Biochemist: What is the target, and where does the antibody sit on it?

Structural biologist: It is the acyl carrier protein of Oleidesulfovibrio alaskensis. The site is mostly helical, with many acidic side chains among hydrophobic ones. All structures and binding effects here are computed, and confirming them would take experiments.

Biochemist: The target sequence is: MSVEEKVKKIIMDQLGVSAEEVKPEASFVEDLGADSLDLTELIMAMEEEFGTEIDDDDAQKILKVKDAIDYIAGKQ

The starting Fv, numbered sequentially along each chain, is: VH: EVHLVESGGGLVQPGRSLRLSCAASGFTLSDYSTHWVRQAPGKGLEWVSDIGILESLKGYADSVKGRFTVSRDNAKNSLYLQMNSLRGEDTAIYYCAKQKISRRGGITKFMDVWGQGTTVTVSS VL: DIQMTQSPILLSASVGDRVTITCRASQSIRNRLNWYQQRTNGSPRLLIYAASTLASGVPSRFSGSGSGTDFTLTINSLQPDDEADYYCQQKYGRYPITFGAGTRLEIK

The predicted pose of the binder on its target:
């Protein structure tokens, strides 16, 4: 399973969105309904799955689905 | 008509193993997080384990960590609970449950569909 | 872990009564509180999610309220079929799911 497929499934698990809603340009807050707690949980789920640490500065830049995918892909 | 049906319960001696199954019909199990919840005789509900849409996202109650393993077979549309090193306190009715997520007024998660349960008795 | 304290443990009431069941969380869980009904020999059934939203098919005589740490389930105009055990349940953050110990509602 690719990094992109895994990240999309994590987003579906955490935010309850469909695969069709997890488009690269979708904003977690504005399009997918996440609040700050939801974003924290999403970041922690990504850290756990990919065995990486996402510091607060980097987490603040992860605003859209594409940002999450690109960040993890850059670490792999 | 959405259904979950548990099976595999029975009477076993302490220290032995059992595998519980939960067959889903009317929906694709891998599109949802799913849970195992148990209820000891005359007692309340106790969460045991969950597995996410991404299968590597698994959780366990402290009382079962290291002894129980949750898994899913997408081809069979079934959820499993492998229970090893069983103890008397594992005696319970075991339910599987489907999670639903509401996005209205924040992200909230709840168990909207439950099976009928399967009974596990751990006794000498 | 988040402890859920439910009261009363046992409640006895008559058809037509208004009853309340309370649930207190050991820390704030915002609105991440659900209520379930379990009749004798039955499986749990979702009644209320997100503290106050009725699940599909649940009669309007059931209502939920509260946020943060203190929550109530109210049953107006109690019916014979409401005899059951009732459980609150939290799903907040990364904490393990926990249930209250339950309230048994008996109809006189």
């Amino acid at each position: 399973m690719s990094v992109e497929e895994k990240v999309k499934k994590i987003i579906m698990d955490q935010l309850g969105v469909s695969a069709e809603e997890v488009k690269p340009e979708a904003s977690f807050v504005e399009d997918l309904g996440a609040d700050s707690l939801d974003l924290t949980e999403l970041i922690m789920a990504m850290e756990e799955e990919f065995g990486t640490e996402i510091d607060d500065d980097d987490a603040q830049k992860i605003l859209k689905v594409k940002d999450a995918i690109d960040y993890i892909a850059g670490k792999q | 008509e959405v259904h979950l049906v548990e099976s595999g319960g029975g009477l076993v001696q302490p220290g032995r193993s059992l595998r519980l199954s939960c067959a889903a019909s009317g929906f694709t199990l891998s599109d949802y997080s799913t849970h195992w919840v148990r209820q000891a005789p005359g007692k309340g509900l106790e969460w045991v384990s969950d597995i996410g849409i991404l299968e590597s996202l698994k959780g366990y109650a402290d009382s079962v960590k290291g002894r129980f393993t949750v898994s899913r077979d997408n081809a069979k549309n079934s959820l499993y609970l492998q229970m090893n090193s069983l103890r008397g306190e594992d005696t319970a009715i075991y339910y599987c449950a489907k999670q639903k997520i509401s996005r209205r007024g924040g992200i909230t998660k709840f168990m909207d569909v439950w099976g009928q349960g399967t009974t596990v008795t751990v006794s000498s | 872990d988040i402890q859920m304290t439910q009261s009363p443990i046992l409640l006895s009431a008559s058809v037509g009564d208004r009853v309340t069941i309370t649930c207190r969380a050991s820390q704030s869980i915002r609105n991440r509180l659900n209520w379930y009904q379990q009749r004798t020999n039955g499986s749990p059934r979702l009644l209320i999610y997100a503290a106050s939203t009725l699940a599909s098919g649940v009669p309007s005589r059931f209502s939920g309220s509260g946020s943060g740490t203190d929550f109530t389930l109210t049953i107006n105009s109690l019916q014979p079929d409401d005899e059951a055990d009732y459980y609150c349940q939290q799903k907040y953050g990364r904490y393990p799911i926990t249930f209250g110990a339950g309230t048994r509602l008996e109809i006189k």

Taking that as the reference, what does heavy Ile53→Leu/Gly106→Arg do?

Structural biologist: The mutant ranks far worse. Heavy Ile53, in CDR-H2, lies against target Lys9, Met12 and Asp13, with a backbone hydrogen bond to Asp13. Heavy Gly106, in CDR-H3, has no lasting contact. The mutant cannot be placed reliably, so neither substitution can be singled out.

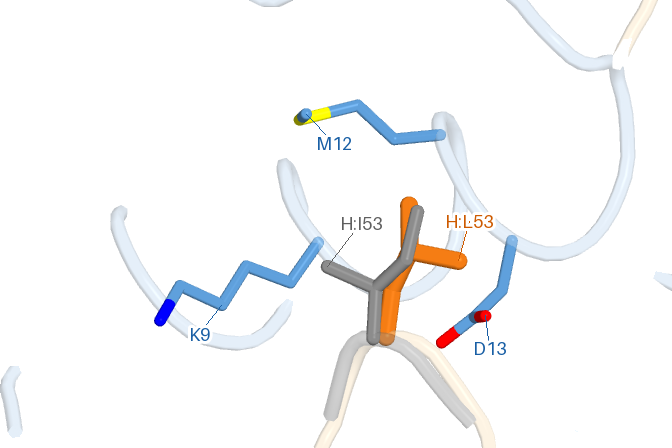
Heavy Ile53→Leu overlaid on the reference pose near target Lys9, Met12 and Asp13, with the old side chain gray, the new orange and the target blue. Only one of the repeated predictions is pictured each time, with dashes for its possible hydrogen bonds; the text follows the consensus of the predictions, so the two can differ.

Biochemist: What about heavy Leu54→Ser/Ile107→Asn?

Structural biologist: It ranks far worse. Heavy Leu54, in CDR-H2, rests on target Met1, Lys9, Ile10 and Glu49, and heavy Ile107, in CDR-H3, on target Leu15 and Asp38. Polar replacements plausibly give up hydrophobic packing at both spots, although the new pose is too uncertain to tell.

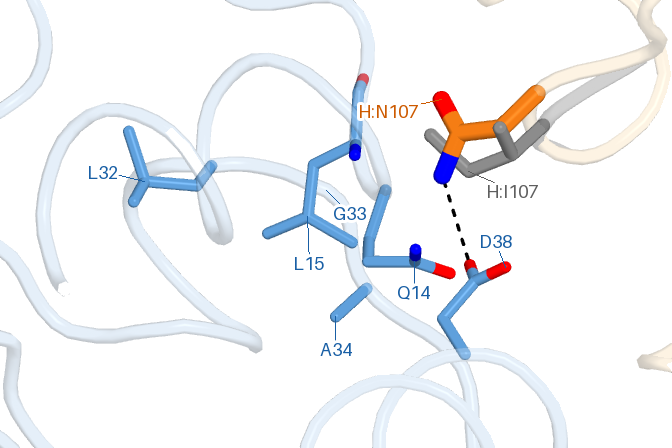
Heavy Ile107→Asn near target Leu15, Leu32 and Asp38.

Biochemist: And heavy Ser56→Gly/Ile107→Pro?

Structural biologist: Far worse than the reference, with no dependable pose. Glycine removes the CDR-H2 hydroxyl that hydrogen-bonds to target Glu49. Proline constrains the CDR-H3 backbone and has less reach toward target Leu15. Either could matter.

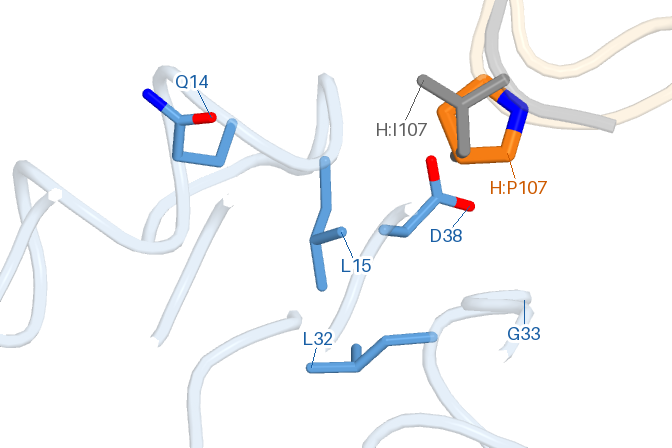
Heavy Ile107→Pro beside target Gln14, Leu15 and Asp38.

Biochemist: How does heavy Ile53→Phe/Ile101→Leu fare?

Structural biologist: This pair ranks far worse. Heavy Ile101, in CDR-H3, sits against target Gly16, and leucine branches differently. Phenylalanine brings a bulky ring to the position facing target Met12. Both remain hydrophobic, so shape may be the issue, but there is no trustworthy pose to check.

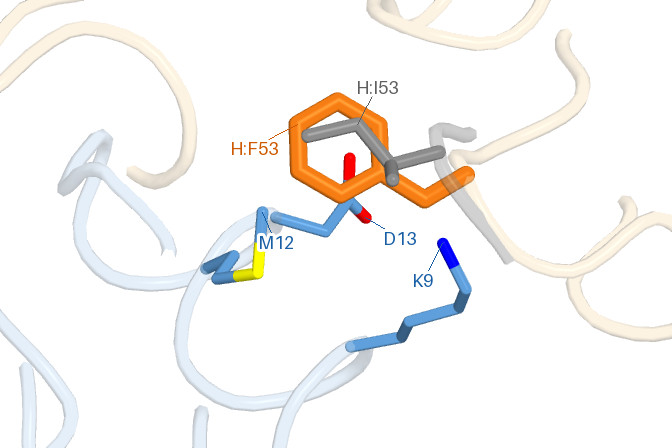
Heavy Ile53→Phe with target Lys9, Met12 and Asp13.

Biochemist: What happens with heavy Ile53→Ser/Ile107→Tyr?

Structural biologist: It ranks far worse, so the starting design remains the reference. Serine offers little surface to target Met12, while tyrosine needs more room near target Leu15. That is chemical inference, since the mutant's placement is unresolved.

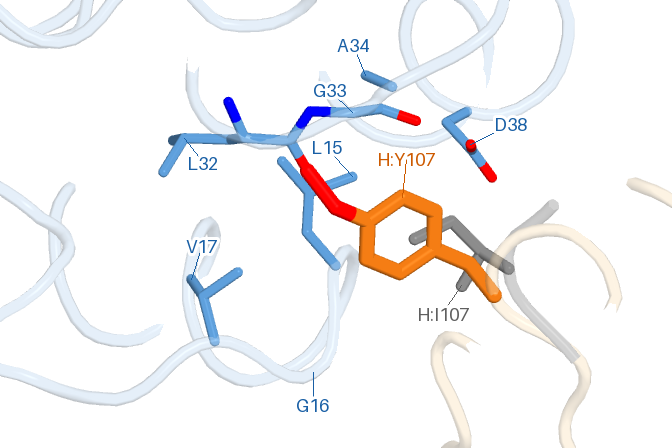
Heavy Ile107→Tyr near target Leu15, Val17, Leu32 and Asp38.

Biochemist: And heavy Ser33→Arg/Ile53→Leu?

Structural biologist: This mutant ranks better and becomes the reference. In CDR-H1, heavy Ser33 hydrogen-bonds to target Asp13, and arginine turns that into a salt bridge. Heavy Leu53 keeps the contacts with target Met12 and Asp13 but leaves Lys9. Meanwhile heavy Lys109 gains a hydrogen bond to the target Gln14 backbone, and heavy Leu54 loses its backbone bond to target Asp13. Charge pairing is a plausible explanation, especially as heavy Leu53 also appears in a far worse mutant, but neither substitution is tested alone.

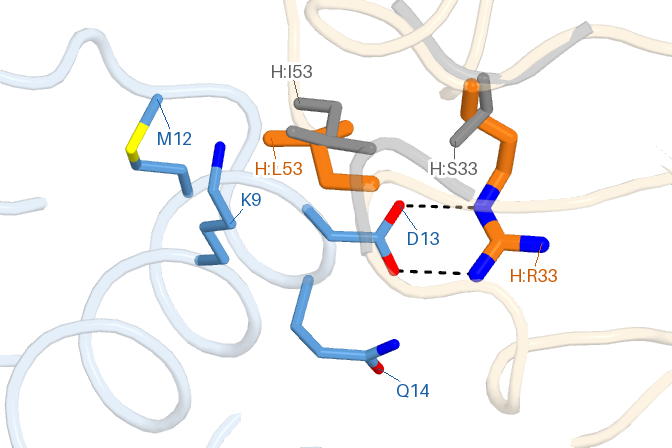
Heavy Ser33→Arg/Ile53→Leu with target Lys9, Met12, Asp13 and Gln14.

Biochemist: What does heavy Gly52→Arg/Ile107→Met do?

Structural biologist: It ranks far worse. Heavy Gly52, in CDR-H2, only grazes target Asp13, and there may be little room for arginine. Methionine replaces the branched side chain on target Leu15 with a more flexible one. Without a credible pose, the cause stays open.

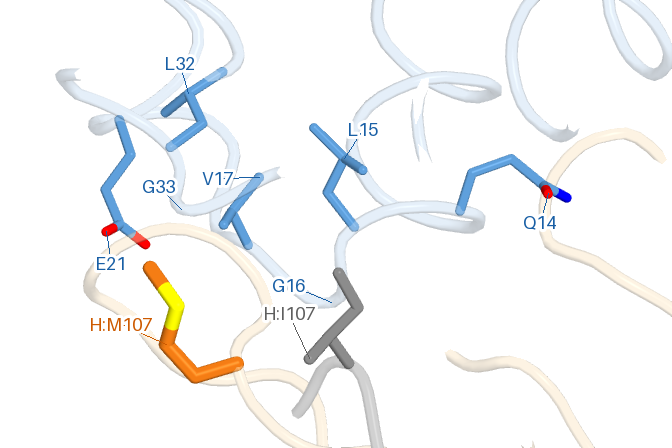
Heavy Ile107→Met overlaid on the reference pose near target Leu15, Val17 and Leu32.

Biochemist: And heavy Ser102→Ala alone?

Structural biologist: That ranks better and is carried forward. Heavy Ser102, in CDR-H3, shares a backbone-to-backbone hydrogen bond with target Gly16, whereas alanine has no persistent target contact. The contacts do not explain the gain.

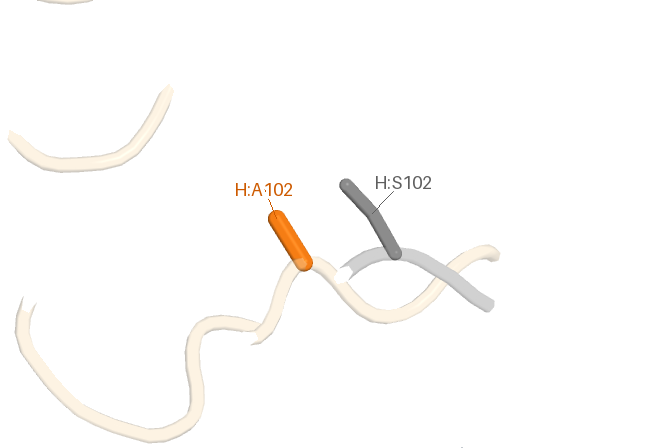
Heavy Ser102→Ala, with the earlier binder overlaid on the new pose and no target residue close enough to draw.

Biochemist: How about heavy Gly52→Asn?

Structural biologist: The ranking is far worse. Like glycine, asparagine only brushes target Asp13, adding a faint touch on Glu49. Heavy Leu57 gains contact with target Glu48, but heavy Leu53 comes off target Met12. A side chain here may shift CDR-H2.

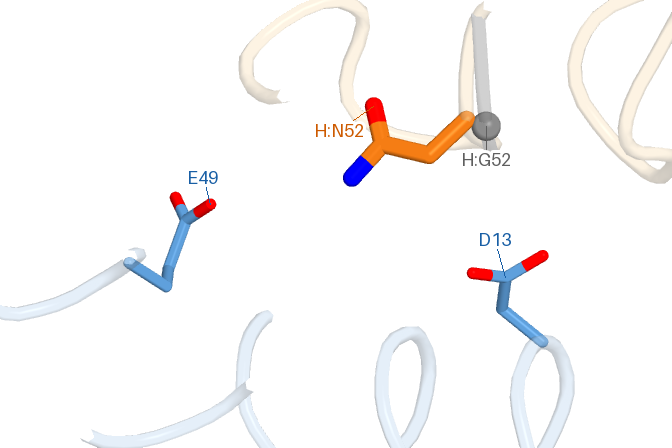
Heavy Gly52→Asn near target Asp13 and Glu49.

Biochemist: What of heavy Gly106→Thr/light Lys91→His?

Structural biologist: It also ranks far worse. Heavy Gly106 now skims target Gly33, Asp35 and Asp38, and light Lys91, in CDR-L3, just reaches target Glu41. Neither replacement holds a contact. Heavy Ile101 moves from target Leu15 and Gly16 to Val17 and Ser18, heavy Arg103 leaves target Val17, and heavy Ala102 gains a backbone bond to target Gly16. CDR-H3 seems to settle differently, though either substitution could be responsible.

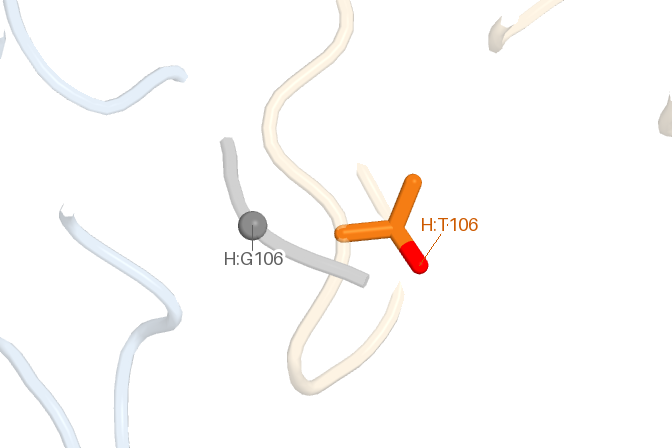
Heavy Gly106→Thr, with the earlier binder overlaid on the new pose and no target residue within drawing range.

Biochemist: And light Arg30→Trp?

Structural biologist: It ranks about the same, so the reference stays. Light Arg30, in CDR-L1, forms a salt bridge with target Asp35 and leans on Leu37. Tryptophan keeps only the Leu37 contact, while light Arg32 gains packing against target Leu37 and heavy Lys109 against target Gln14. The salt bridge appears dispensable, or the added packing offsets its loss.

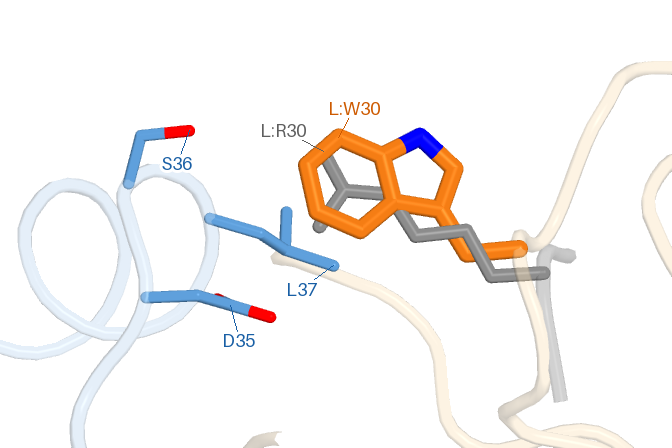
Light Arg30→Trp beside target Asp35, Ser36 and Leu37.

Biochemist: What does heavy Gly52→Pro give?

Structural biologist: A mutant that ranks worse. Proline keeps the marginal contact with target Asp13, and heavy Leu57 picks up target Glu48, which hardly explains a decline. Taken with asparagine and arginine, it suggests that this position needs glycine's small size or backbone freedom.

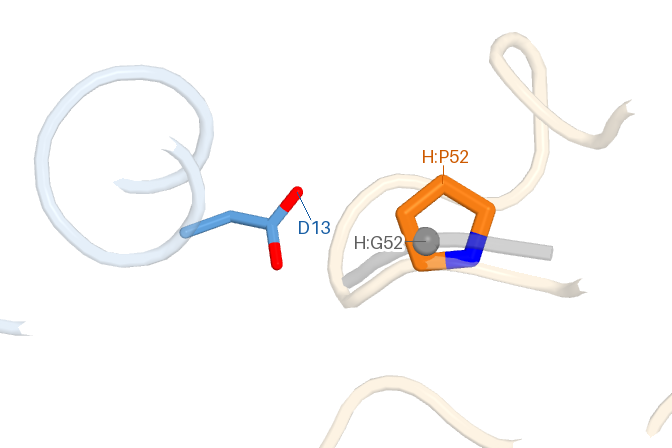
Heavy Gly52→Pro near target Asp13.

Biochemist: And heavy Leu53→Lys?

Structural biologist: Lysine ranks far worse. It retains leucine's packing against target Met12 and Asp13 and the backbone bond to Asp13, and even adds a hydrogen bond to the Met12 backbone. The contacts alone do not account for the result. Perhaps partly burying a charge costs more than that bond repays.

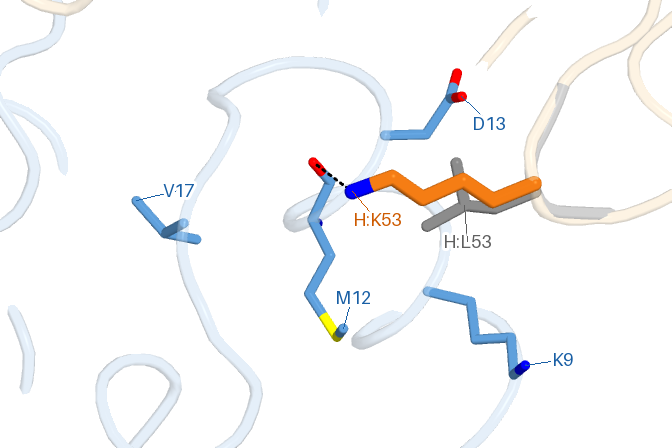
Heavy Leu53→Lys with target Lys9, Met12, Asp13 and Val17.

Biochemist: How does heavy Ile101→Asp/light Arg30→Leu compare?

Structural biologist: It ranks better and becomes the reference. Heavy Ile101 lies against target Leu15 and Gly16. Aspartate lets go of Leu15 but stays on Gly16 and hydrogen-bonds to its backbone, where an amide is a natural partner for a carboxylate. Light Leu30 gives up the salt bridge to target Asp35 and scarcely reaches Leu37. Heavy Lys109 trades a salt bridge with target Glu41 for a hydrogen bond to the Asp13 backbone, and heavy Arg103 loses target Val17. The new backbone bonds may help, but the two substitutions cannot be separated.

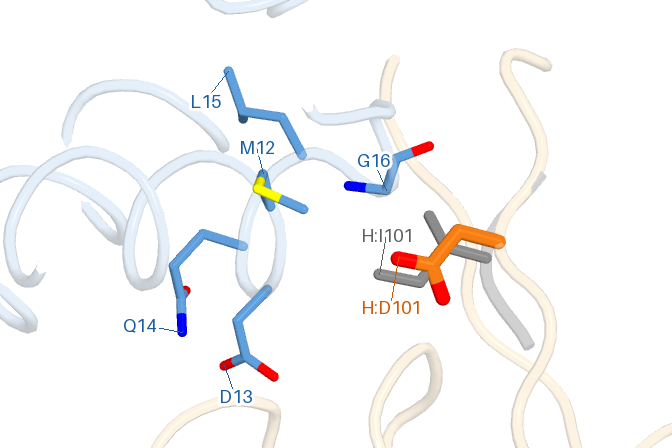
Heavy Ile101→Asp beside target residues Met12 through Gly16.

Biochemist: What about heavy Leu54→Ile/Arg103→Lys?

Structural biologist: The ranking is essentially unchanged, and the pair is not kept. Isoleucine holds target Met1, Lys6 and Lys9 but loses Ile10. In CDR-H3, lysine preserves the salt bridge to target Glu21 but drops the packing against Leu32. Keeping the hydrophobic character and the positive charge seems sufficient.

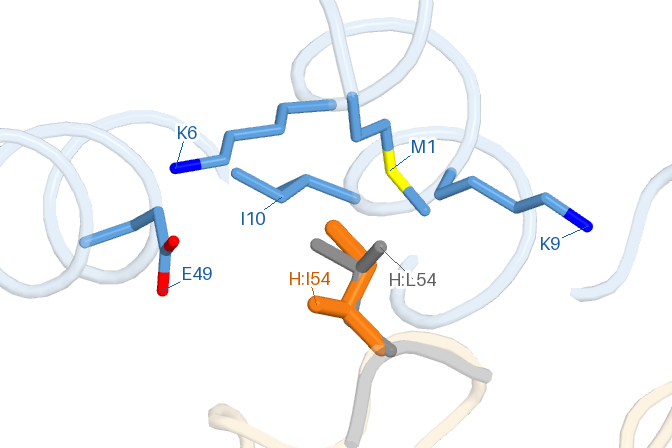
Heavy Leu54→Ile near target Met1, Lys6, Lys9 and Ile10.

Biochemist: And heavy Ile107→His/light Gly93→Arg?

Structural biologist: That mutant ranks far worse. Heavy Ile107 fits against target Leu15 and Asp38, with a backbone hydrogen bond to Asp38, whereas histidine merely brushes Gly33, Asp35 and Asp38. In CDR-L3, the backbone of light Gly93 bonds to target Glu41, while arginine rests on Leu37 instead. Light Arg94 takes over that bond but leaves target Met44. Heavy Asp101 loses its bond to target Gly16, although heavy Leu54 gains target Glu49. Both CDR3 loops appear disturbed, and either substitution could contribute.

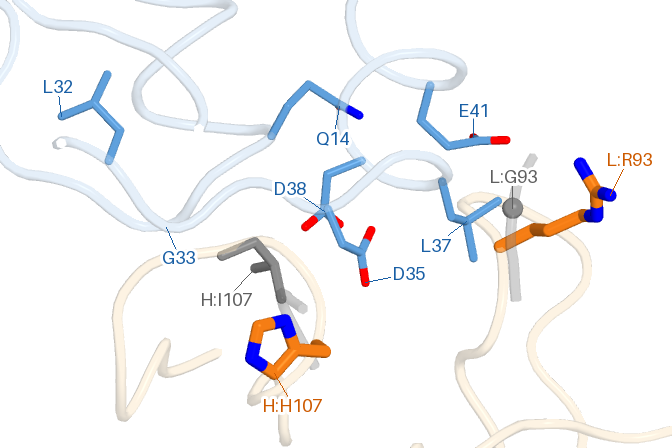
Heavy Ile107→His/light Gly93→Arg near target Gly33, Asp35, Leu37, Asp38 and Glu41.

Biochemist: Which design comes out best overall?

Structural biologist: The one carrying heavy Ser33→Arg/Ile53→Leu/Ile101→Asp/Ser102→Ala and light Arg30→Leu. It ranks far better than the start, and its interface is predicted with confidence.

Its sequence is: VH: EVHLVESGGGLVQPGRSLRLSCAASGFTLSDYRTHWVRQAPGKGLEWVSDIGLLESLKGYADSVKGRFTVSRDNAKNSLYLQMNSLRGEDTAIYYCAKQKDARRGGITKFMDVWGQGTTVTVSS VL: DIQMTQSPILLSASVGDRVTITCRASQSILNRLNWYQQRTNGSPRLLIYAASTLASGVPSRFSGSGSGTDFTLTINSLQPDDEADYYCQQKYGRYPITFGAGTRLEIK

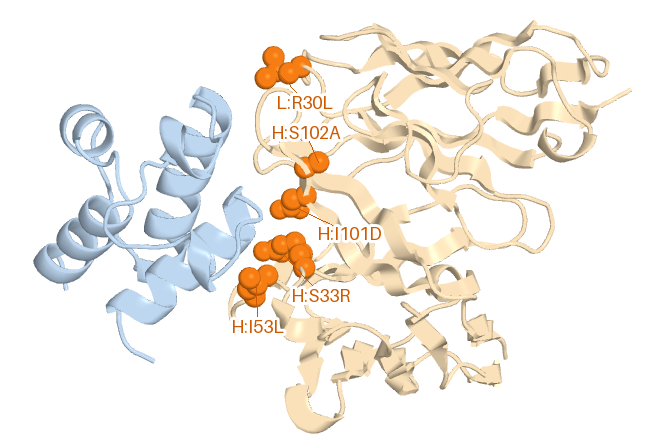
The final complex, with the target pale blue, the binder pale orange and side chains that differ from the start as orange spheres.

Biochemist: So what does this target want from a binder?

Structural biologist: The predictions favor positive charges placed against particular target carboxylates: heavy Arg33 at Asp13, arginine or lysine at heavy 103 for Glu21, light Arg32 at Asp35 and Asp38, and light Arg94 at Glu48. Light 30 can do without its charge.

They also favor branched hydrophobic side chains, with heavy Leu53 on target Met12, leucine or isoleucine at heavy 54 by target Met1 and Lys9, and heavy Ile107 on target Leu15. Light Tyr92 covers target Leu37. Heavy Asp101 and Lys109 hydrogen-bond to the target backbone, heavy Ser56 to target Glu49, and the light Gly93 backbone to target Glu41. Alanine is preferred to serine at heavy 102.

The predictions argue against replacing heavy Gly52 or putting lysine at heavy 53. Heavy Gly106, heavy Ile107 and light Gly93 also look best left alone: every mutant that changes one ranks far worse, though always alongside a second substitution.